# Fitting a nanobody to a DUF6894 domain

A surface that mixes greasy and charged side chains poses a double problem: a binder must cover the nonpolar parts while leaving the polar groups either a partner or access to water. The target here is a DUF6894 domain-containing protein from Methylobacteriaceae, and its site combines leucines, methionines and a tyrosine with acidic and basic residues, spread mainly over a helix and nearby loops. All structures and binding outcomes below come from computation, and none from measurement.

Target sequence: MPRFYIDTHDHISVVDEDGYDLPNEAAVRALVQRSLVGMAAEAALARSASRIRADVRDETGQRVMSATVSVAIEWAEEAGDGNGVLE

Starting nanobody: QVQLVETGGGLVQAGGSLRLSCATSGFIRIIEGAGWYRQAPGKERELVASIWSDGSTYYADSVKGRFTISRDNAKNTISLEMNSLKPDDTAVYYCNIITVGSGPRQNWGQGTQVTVSS

Predicted complex (target, then binder):
């Protein structure tokens, strides 16, 4: 079974040194997608803007998938850019 | 906090059978996958069998046809039925689950010894 290393980058970076034995790309994508949704929900409760990235590496260390979610919460009187990530 | 407790290990003669069980307890998250690993002295830990949320299973070639992984959602247990055991199956067996929440997580049991005598 192939092994994948899932690094996450939010307000901190977590480098996965253990890896996950996952049967295929669909399982990797599902785990990453659900993990990013959970991290985004937490970030939205804590900060008005966040960018969260997951990088997936294979056993050779090569990146095989990257996923990003962005969260922006904006009050109406602050709106100005339509796609802004506020700090 | 999730805790995993393995049971069912022990000493058995070659050709015998054992059933390992892994009980999960504590705060229960969504489980994406579960598996059994083993580690013999001087060797790297290897995946023996896994079962996934869609019901699919995986087995290492060395155990295909002899081992069966199953999951009982009502009891929150993951089992490994081991038949036709060989001395080469001697190892510490670990239960593992993969969960999601705030980021991906793996959880490991403390291990149970399986010893197969010839």
């Amino acid at each position: 079974m192939p092994r994948f290393y899932i690094d996450t980058h939010d307000h901190i970076s977590v480098v996965d040194e253990d890896g996950y034995d996952l049967p295929n790309e669909a399982a990797v994508r599902a785990l990453v997608q659900r993990s990013l949704v959970g991290m985004a929900a937490e970030a939205a409760l804590a900060r008005s803007a966040s960018r969260i990235r997951a990088d997936v590496r294979d056993e050779t260390g090569q990146r095989v998938m990257s996923a990003t979610v962005s969260v922006a919460i904006e009050w109406a009187e602050e709106a100005g850019d339509g796609n802004g990530v506020l700090e | 906090q999730v805790q995993l407790v393995e049971t069912g290990g022990g000493l058995v003669q070659a050709g015998g059978s054992l059933r390992l069980s892994c009980a999960t307890s504590g705060f229960i998250r969504i489980i994406e996958g579960a598996g059994w690993y083993r580690q013999a002295p001087g060797k790297e830990r290897e995946l023996v069998a896994s079962i996934w949320s869609d019901g699919s299973t995986y087995y290492a070639d060395s155990v295909k046809g002899r081992f069966t992984i199953s999951r009982d959602n009502a009891k929150n247990t993951i089992s490994l039925e081991m038949n036709s055991l060989k001395p080469d199956d001697t190892a510490v067996y670990y239960c593992n689950i993969i969960t999601v929440g705030s980021g991906p997580r793996q959880n490991w049991g403390q291990g149970t010894q399986v010893t197969v005598s010839s």

Numbering runs sequentially along each chain and follows no antibody scheme. The binder's CDR3 lies against the target's Y20 loop and the helix bearing L31, R34 and S35, while CDR2 meets the target's M1, L22 and P23. Each variant is made from the current lead, initially the starting nanobody, and compared with it. Swaps are always in the binder.

## I30F

I30, in CDR1, only grazes the target's R34. With phenylalanine there, computed binding holds steady, and the swap is not kept. The ring rests against R34, but the binder's P104 loses its packing with the target's Y20, so any local gain may be offset.

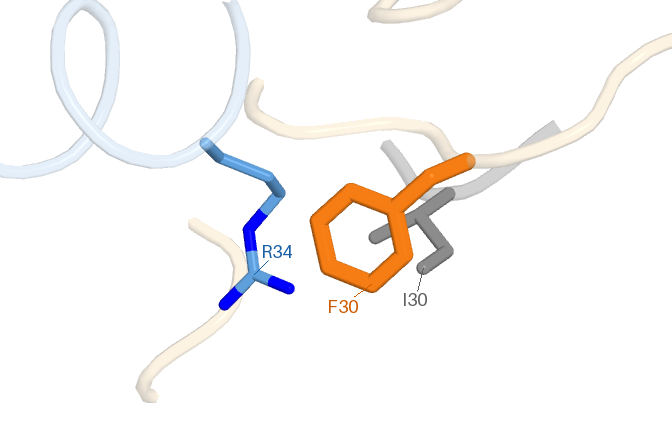
The I30F swap beside target R34, with the old side chain in gray, the new one in orange and the target in blue. Throughout, dashed lines are the polar contacts of just the one model drawn; the discussion ignores those that don't recur across predictions.

## S102N

In CDR3, S102 hydrogen-bonds to the target's E42. Asparagine leaves computed binding about level, so serine stays. N102 touches E42 without the hydrogen bond, which suggests that this bond contributes little, as is common where water competes for polar groups.

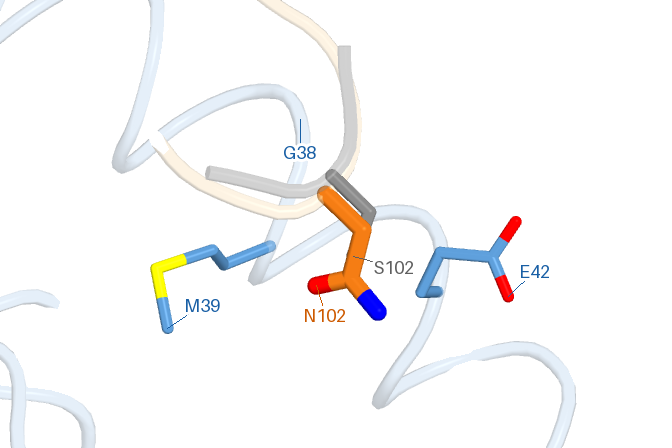
S102N with target G38, M39 and E42.

## G103S + P104N

G103 brushes the target's S35 and M39. P104 sits against target Y20, L31 and S35, and its backbone hydrogen-bonds to Y20. Computed binding goes down sharply for this pair, and the lead is unchanged. The variant has no reliable docked position. Glycine allows unusual backbone angles and proline restricts them, so replacing both may reshape the loop, though their effects cannot be separated.

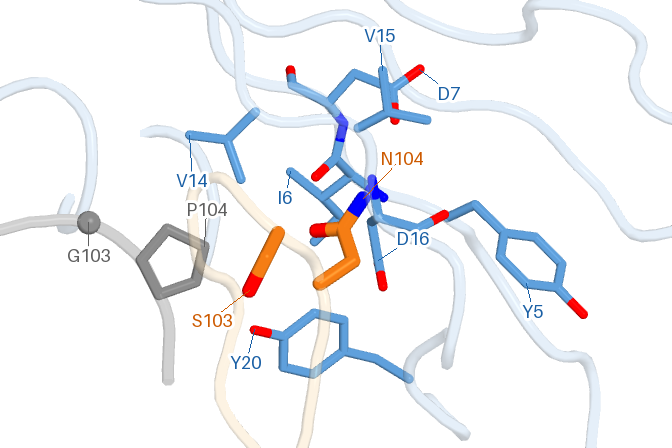
G103S + P104N laid onto the earlier pose, near target I6, D7, D16 and Y20.

## Y58D + G103S

Y58, in CDR2, lies against the target's M1, and G103 lightly contacts target S35 and M39. Together these swaps send computed binding far down, and both are dropped. No dependable complex emerges. Aspartate is a poor substitute for a ring beside methionine, but serine at 103 could also be responsible.

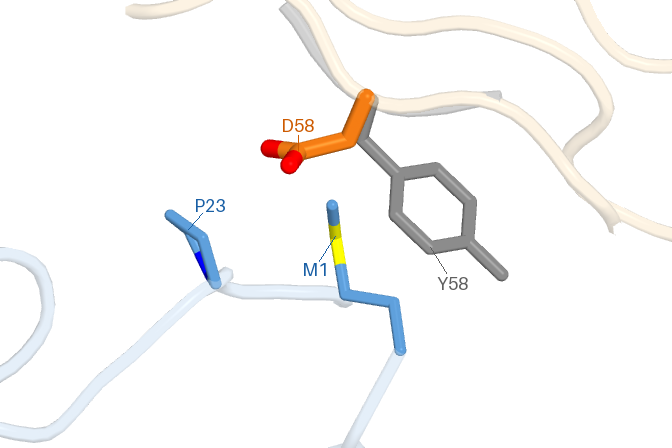
Y58D laid onto the earlier pose, with target M1 and P23.

## P104Y

Here P104 changes alone, at its meeting point with the target's Y20, L31 and S35. Computed binding goes down steeply, so proline remains. The model cannot place this variant with confidence. Tyrosine is much larger and frees the backbone, so the position probably needs proline's compactness, its rigidity or both.

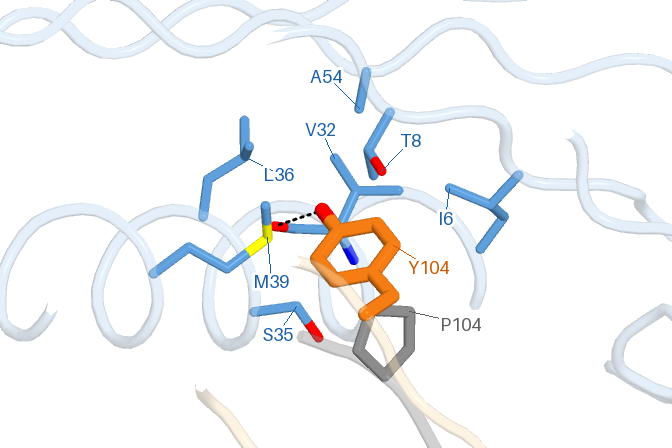
P104Y among target residues including I6, T8, S35 and M39.

## I98Q + T99D

The binder's I98 nestles against target Y20 and L31, while T99 just reaches L31. The pair takes computed binding a long way down and is discarded. With the docking uncertain, there are no new contacts to read. An amide and a carboxylate are costly to strip of water, and a nonpolar patch likely offers little in return.

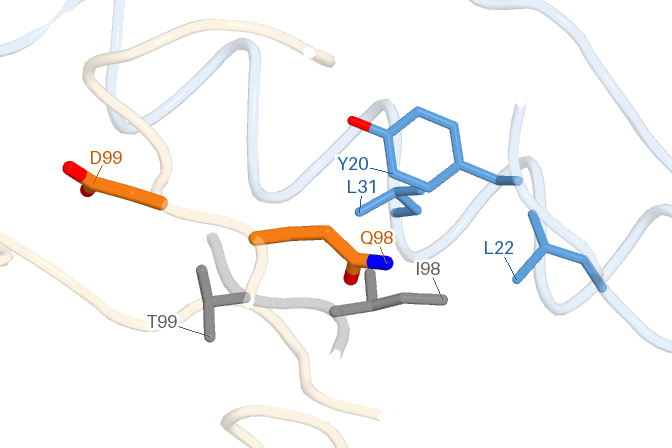
I98Q + T99D with target Y20, L22 and L31.

## S102A + Q106H

S102 bonds to the target's E42, while Q106 hydrogen-bonds to the backbone of target G19 and leans on Y20. Computed binding is essentially unchanged, and neither swap is adopted. A102 gives up the E42 bond and only skims M39, again suggesting that the bond is dispensable. H106 reproduces glutamine's contacts, plausibly because its ring also offers a hydrogen-bonding nitrogen.

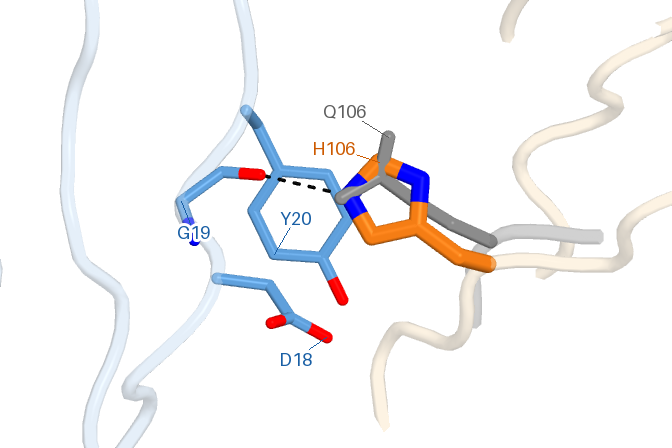
Q106H beside target D18, G19 and Y20.

## G101A

G101 makes glancing contact with the target's S35, G38 and M39. Adding a methyl group moves computed binding neither up nor down to any clear degree, so the lead stands. A101 lightly touches target G38, M39 and E42, and the binder's P104 slips off L31. There appears to be room here for a small side chain.

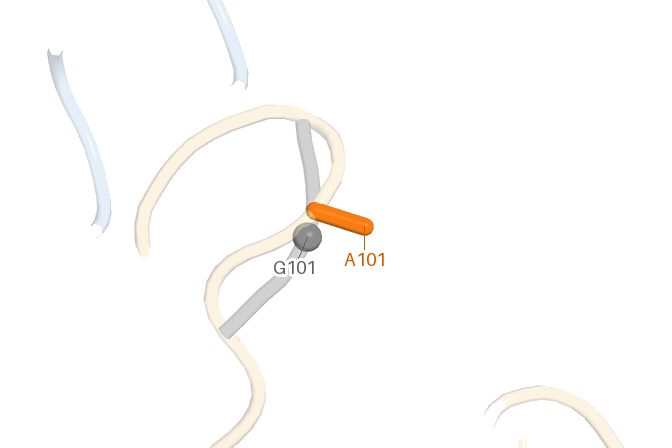
G101A, with no target residue close enough to be drawn.

## E32R + W52V

E32, in CDR1, forms a salt bridge with the target's R34 and lies against both R34 and L31. W52, in CDR2, covers target M1, L22 and P23. Down goes computed binding, by a large margin, and the pair is rejected. No trustworthy binding mode is found. Arginine would face a like charge, and valine would cover far less surface than tryptophan; either could account for the loss.

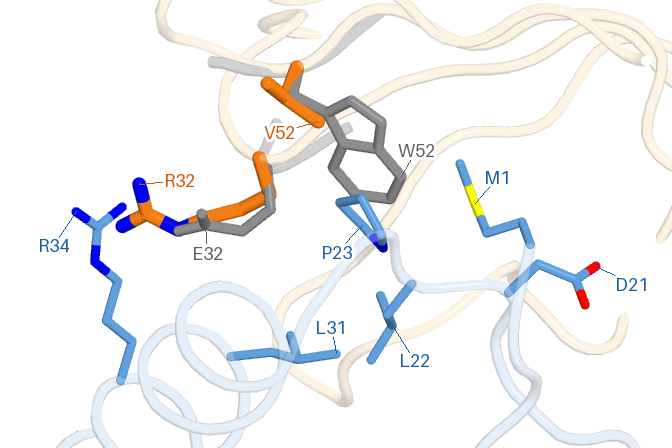
E32R + W52V laid onto the earlier pose, with target M1, L22, P23, L31 and R34.

## Y58K

This swap replaces the tyrosine resting on the target's M1 with lysine. Computed binding goes down, and Y58 is retained. K58 still reaches M1, but a flexible, charged chain probably covers methionine less well than a flat ring does. The binder's P104 also loses packing with Y20, although that happens in I30F without a net cost.

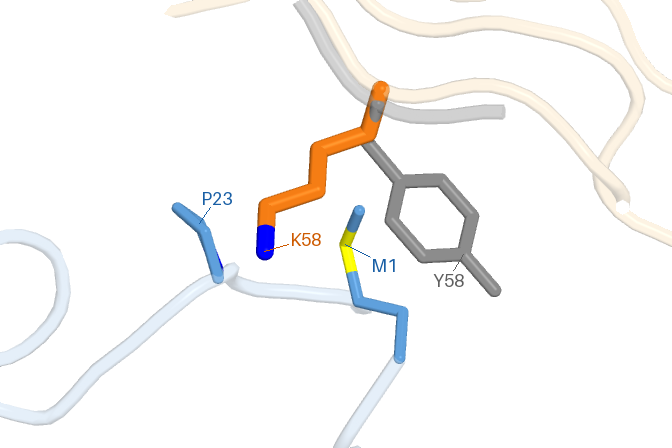
Y58K with target M1 and P23.

## V100T + Q106N

V100 lies along the target's R34, and Q106 engages the G19 backbone and the Y20 side chain. With both swaps, computed binding goes up, and this variant becomes the current lead. T100 and N106 keep the same partners, so the contacts do not explain the gain. Threonine adds a hydroxyl within valine's shape, and asparagine holds its amide on a shorter, less flexible arm. Either might help, and neither is tested alone.

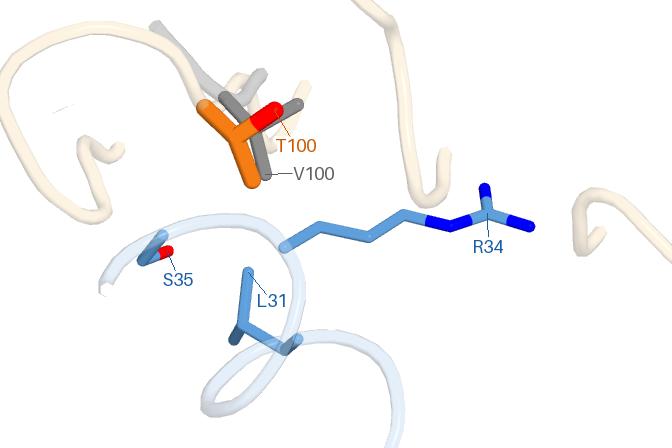
V100T beside target L31, R34 and S35.

## I98F + G101D

I98 contacts the target's Y20 and L31, and G101 sits loosely by target S35, G38 and M39. This combination drives computed binding far down, and the lead keeps both residues. The variant's placement is unreliable. Phenylalanine may be too bulky for isoleucine's space, or aspartate may be repelled by the target's nearby E42.

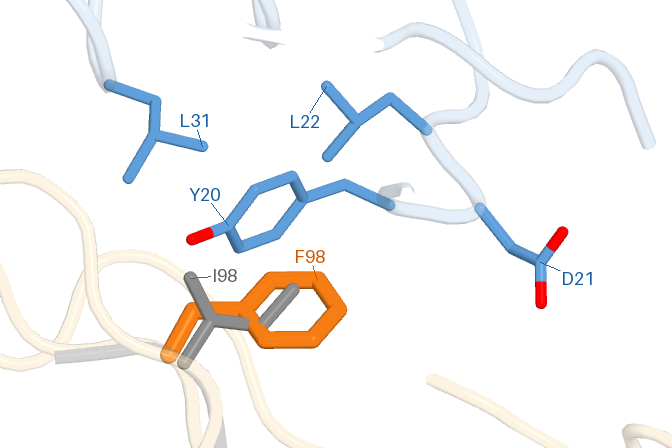
I98F with target Y20, D21, L22 and L31.

## N106V

The lead's N106 hydrogen-bonds to the target's G19 backbone and rests on Y20. With valine, computed binding goes down, so asparagine stays. V106 still touches Y20 but has no polar group for G19, and the backbone hydrogen bond from the binder's R105 to Y20 also disappears. Glutamine, histidine and asparagine all bond to G19, which suggests that this link helps hold CDR3 against the target loop.

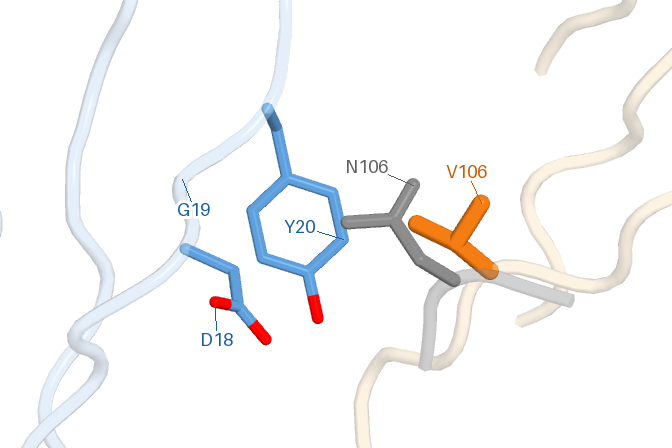
N106V beside target D18, G19 and Y20.

## G103K

G103, only faintly in touch with the target's S35 and M39, becomes lysine. Computed binding stays about where it was, and the swap is not carried forward. K103 lies against M39. Elsewhere, the binder's T100 gains hydrogen bonds to the backbone of target L31 and S35, W52 picks up M1, and E32 loses packing with R34. Added contacts thus need not improve a prediction. Glycine also seems inessential here, which cautions against blaming G103S for the earlier losses.

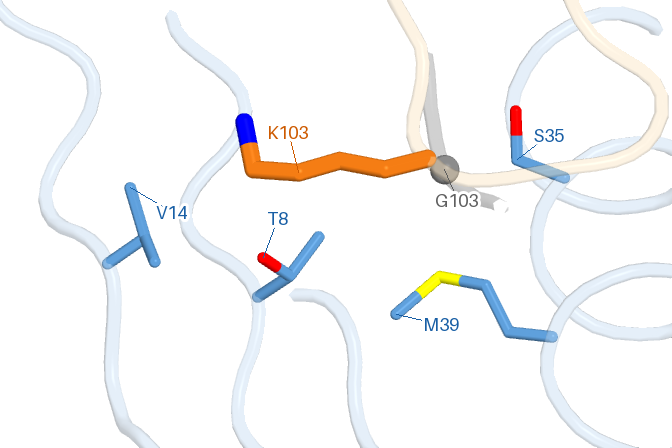
G103K with target T8, V14, S35 and M39.

## S102K + N106F

In the current lead, S102 merely skirts the target's M39 and E42, while N106 contacts target G19 and Y20. Computed binding goes down heavily, and the pair is set aside. No credible docking results. Phenylalanine cannot make the G19 hydrogen bond, echoing valine, but a contribution from lysine cannot be excluded.

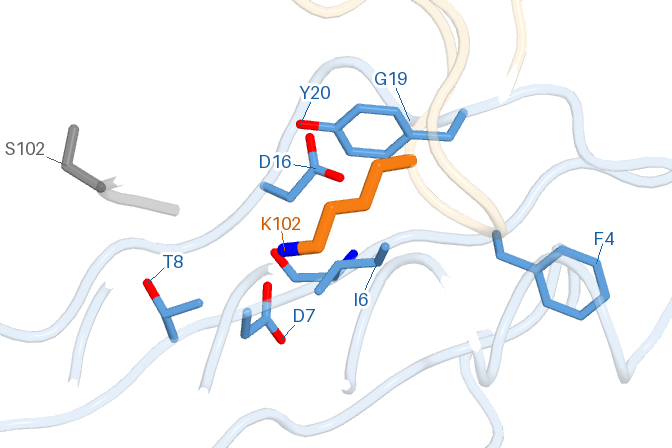
S102K laid onto the earlier pose, near target D7, T8, D16 and Y20.

## G101N

Asparagine replaces the glycine that hovers by the target's S35, G38 and M39. Computed binding goes up, making this the current lead. N101 has only light contact with target G38, M39 and E42. The binder's E32 trades packing with R34 for packing with A30, and P104 leaves L31. Alanine touches the same residues without benefit in the earlier background, so the contacts do not explain the gain; an effect on loop shape is possible.

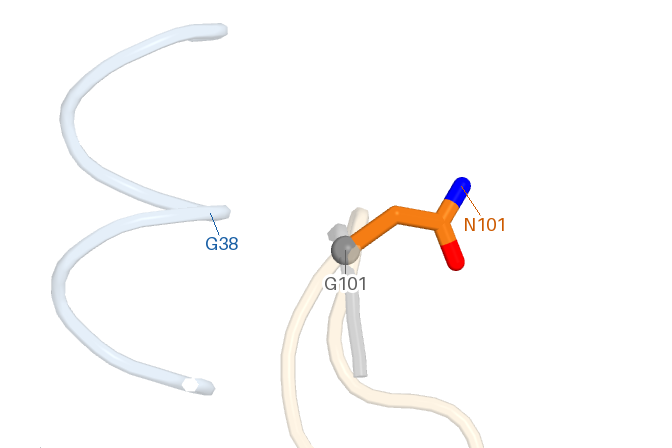
G101N beside target G38.

## The final design

The best design carries V100T + G101N + Q106N. Its computed binding is far above that of the start, and its predicted interface is moderately confident.

Final nanobody: QVQLVETGGGLVQAGGSLRLSCATSGFIRIIEGAGWYRQAPGKERELVASIWSDGSTYYADSVKGRFTISRDNAKNTISLEMNSLKPDDTAVYYCNIITTNSGPRNNWGQGTQVTVSS

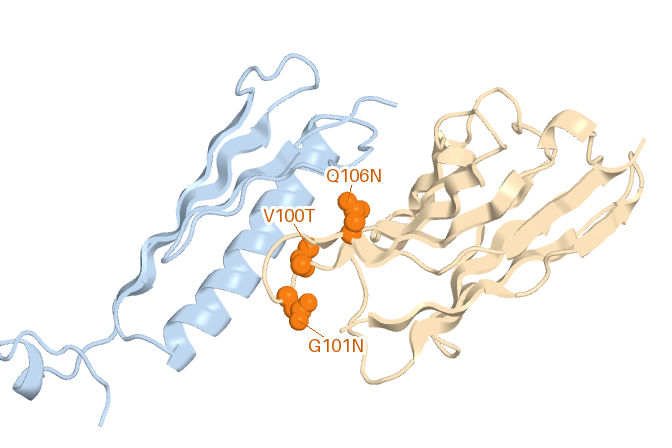
The final complex, with the target in pale blue, the binder in pale orange and the changed side chains as orange spheres.

## What this target wants

The predictions favor compact nonpolar residues around the target's Y20. The binder's I98 covers Y20 and L31, and P104 ends up against I6, T8, Y20 and S35. Beside them, position 106 is best served by a side chain that hydrogen-bonds to the G19 backbone, while the backbone of binder P104 and R105 bonds to Y20.

Further out, the modelled interface uses aromatic W52 against the target's L22 and P23, aromatic Y58 against M1, and acidic E32 opposite R34. The framework's L47 and Y37 meet target M1 and D21, but are never varied. Along the helix, the best design has small, neutral polar residues at 100 and 101, while binder positions 30, 102 and 103 tolerate some change.

The predictions argue against tyrosine at 104, a charged residue at 58 and a nonpolar one at 106. Replacing E32, W52 or I98 also looks risky, although that evidence comes only from paired swaps.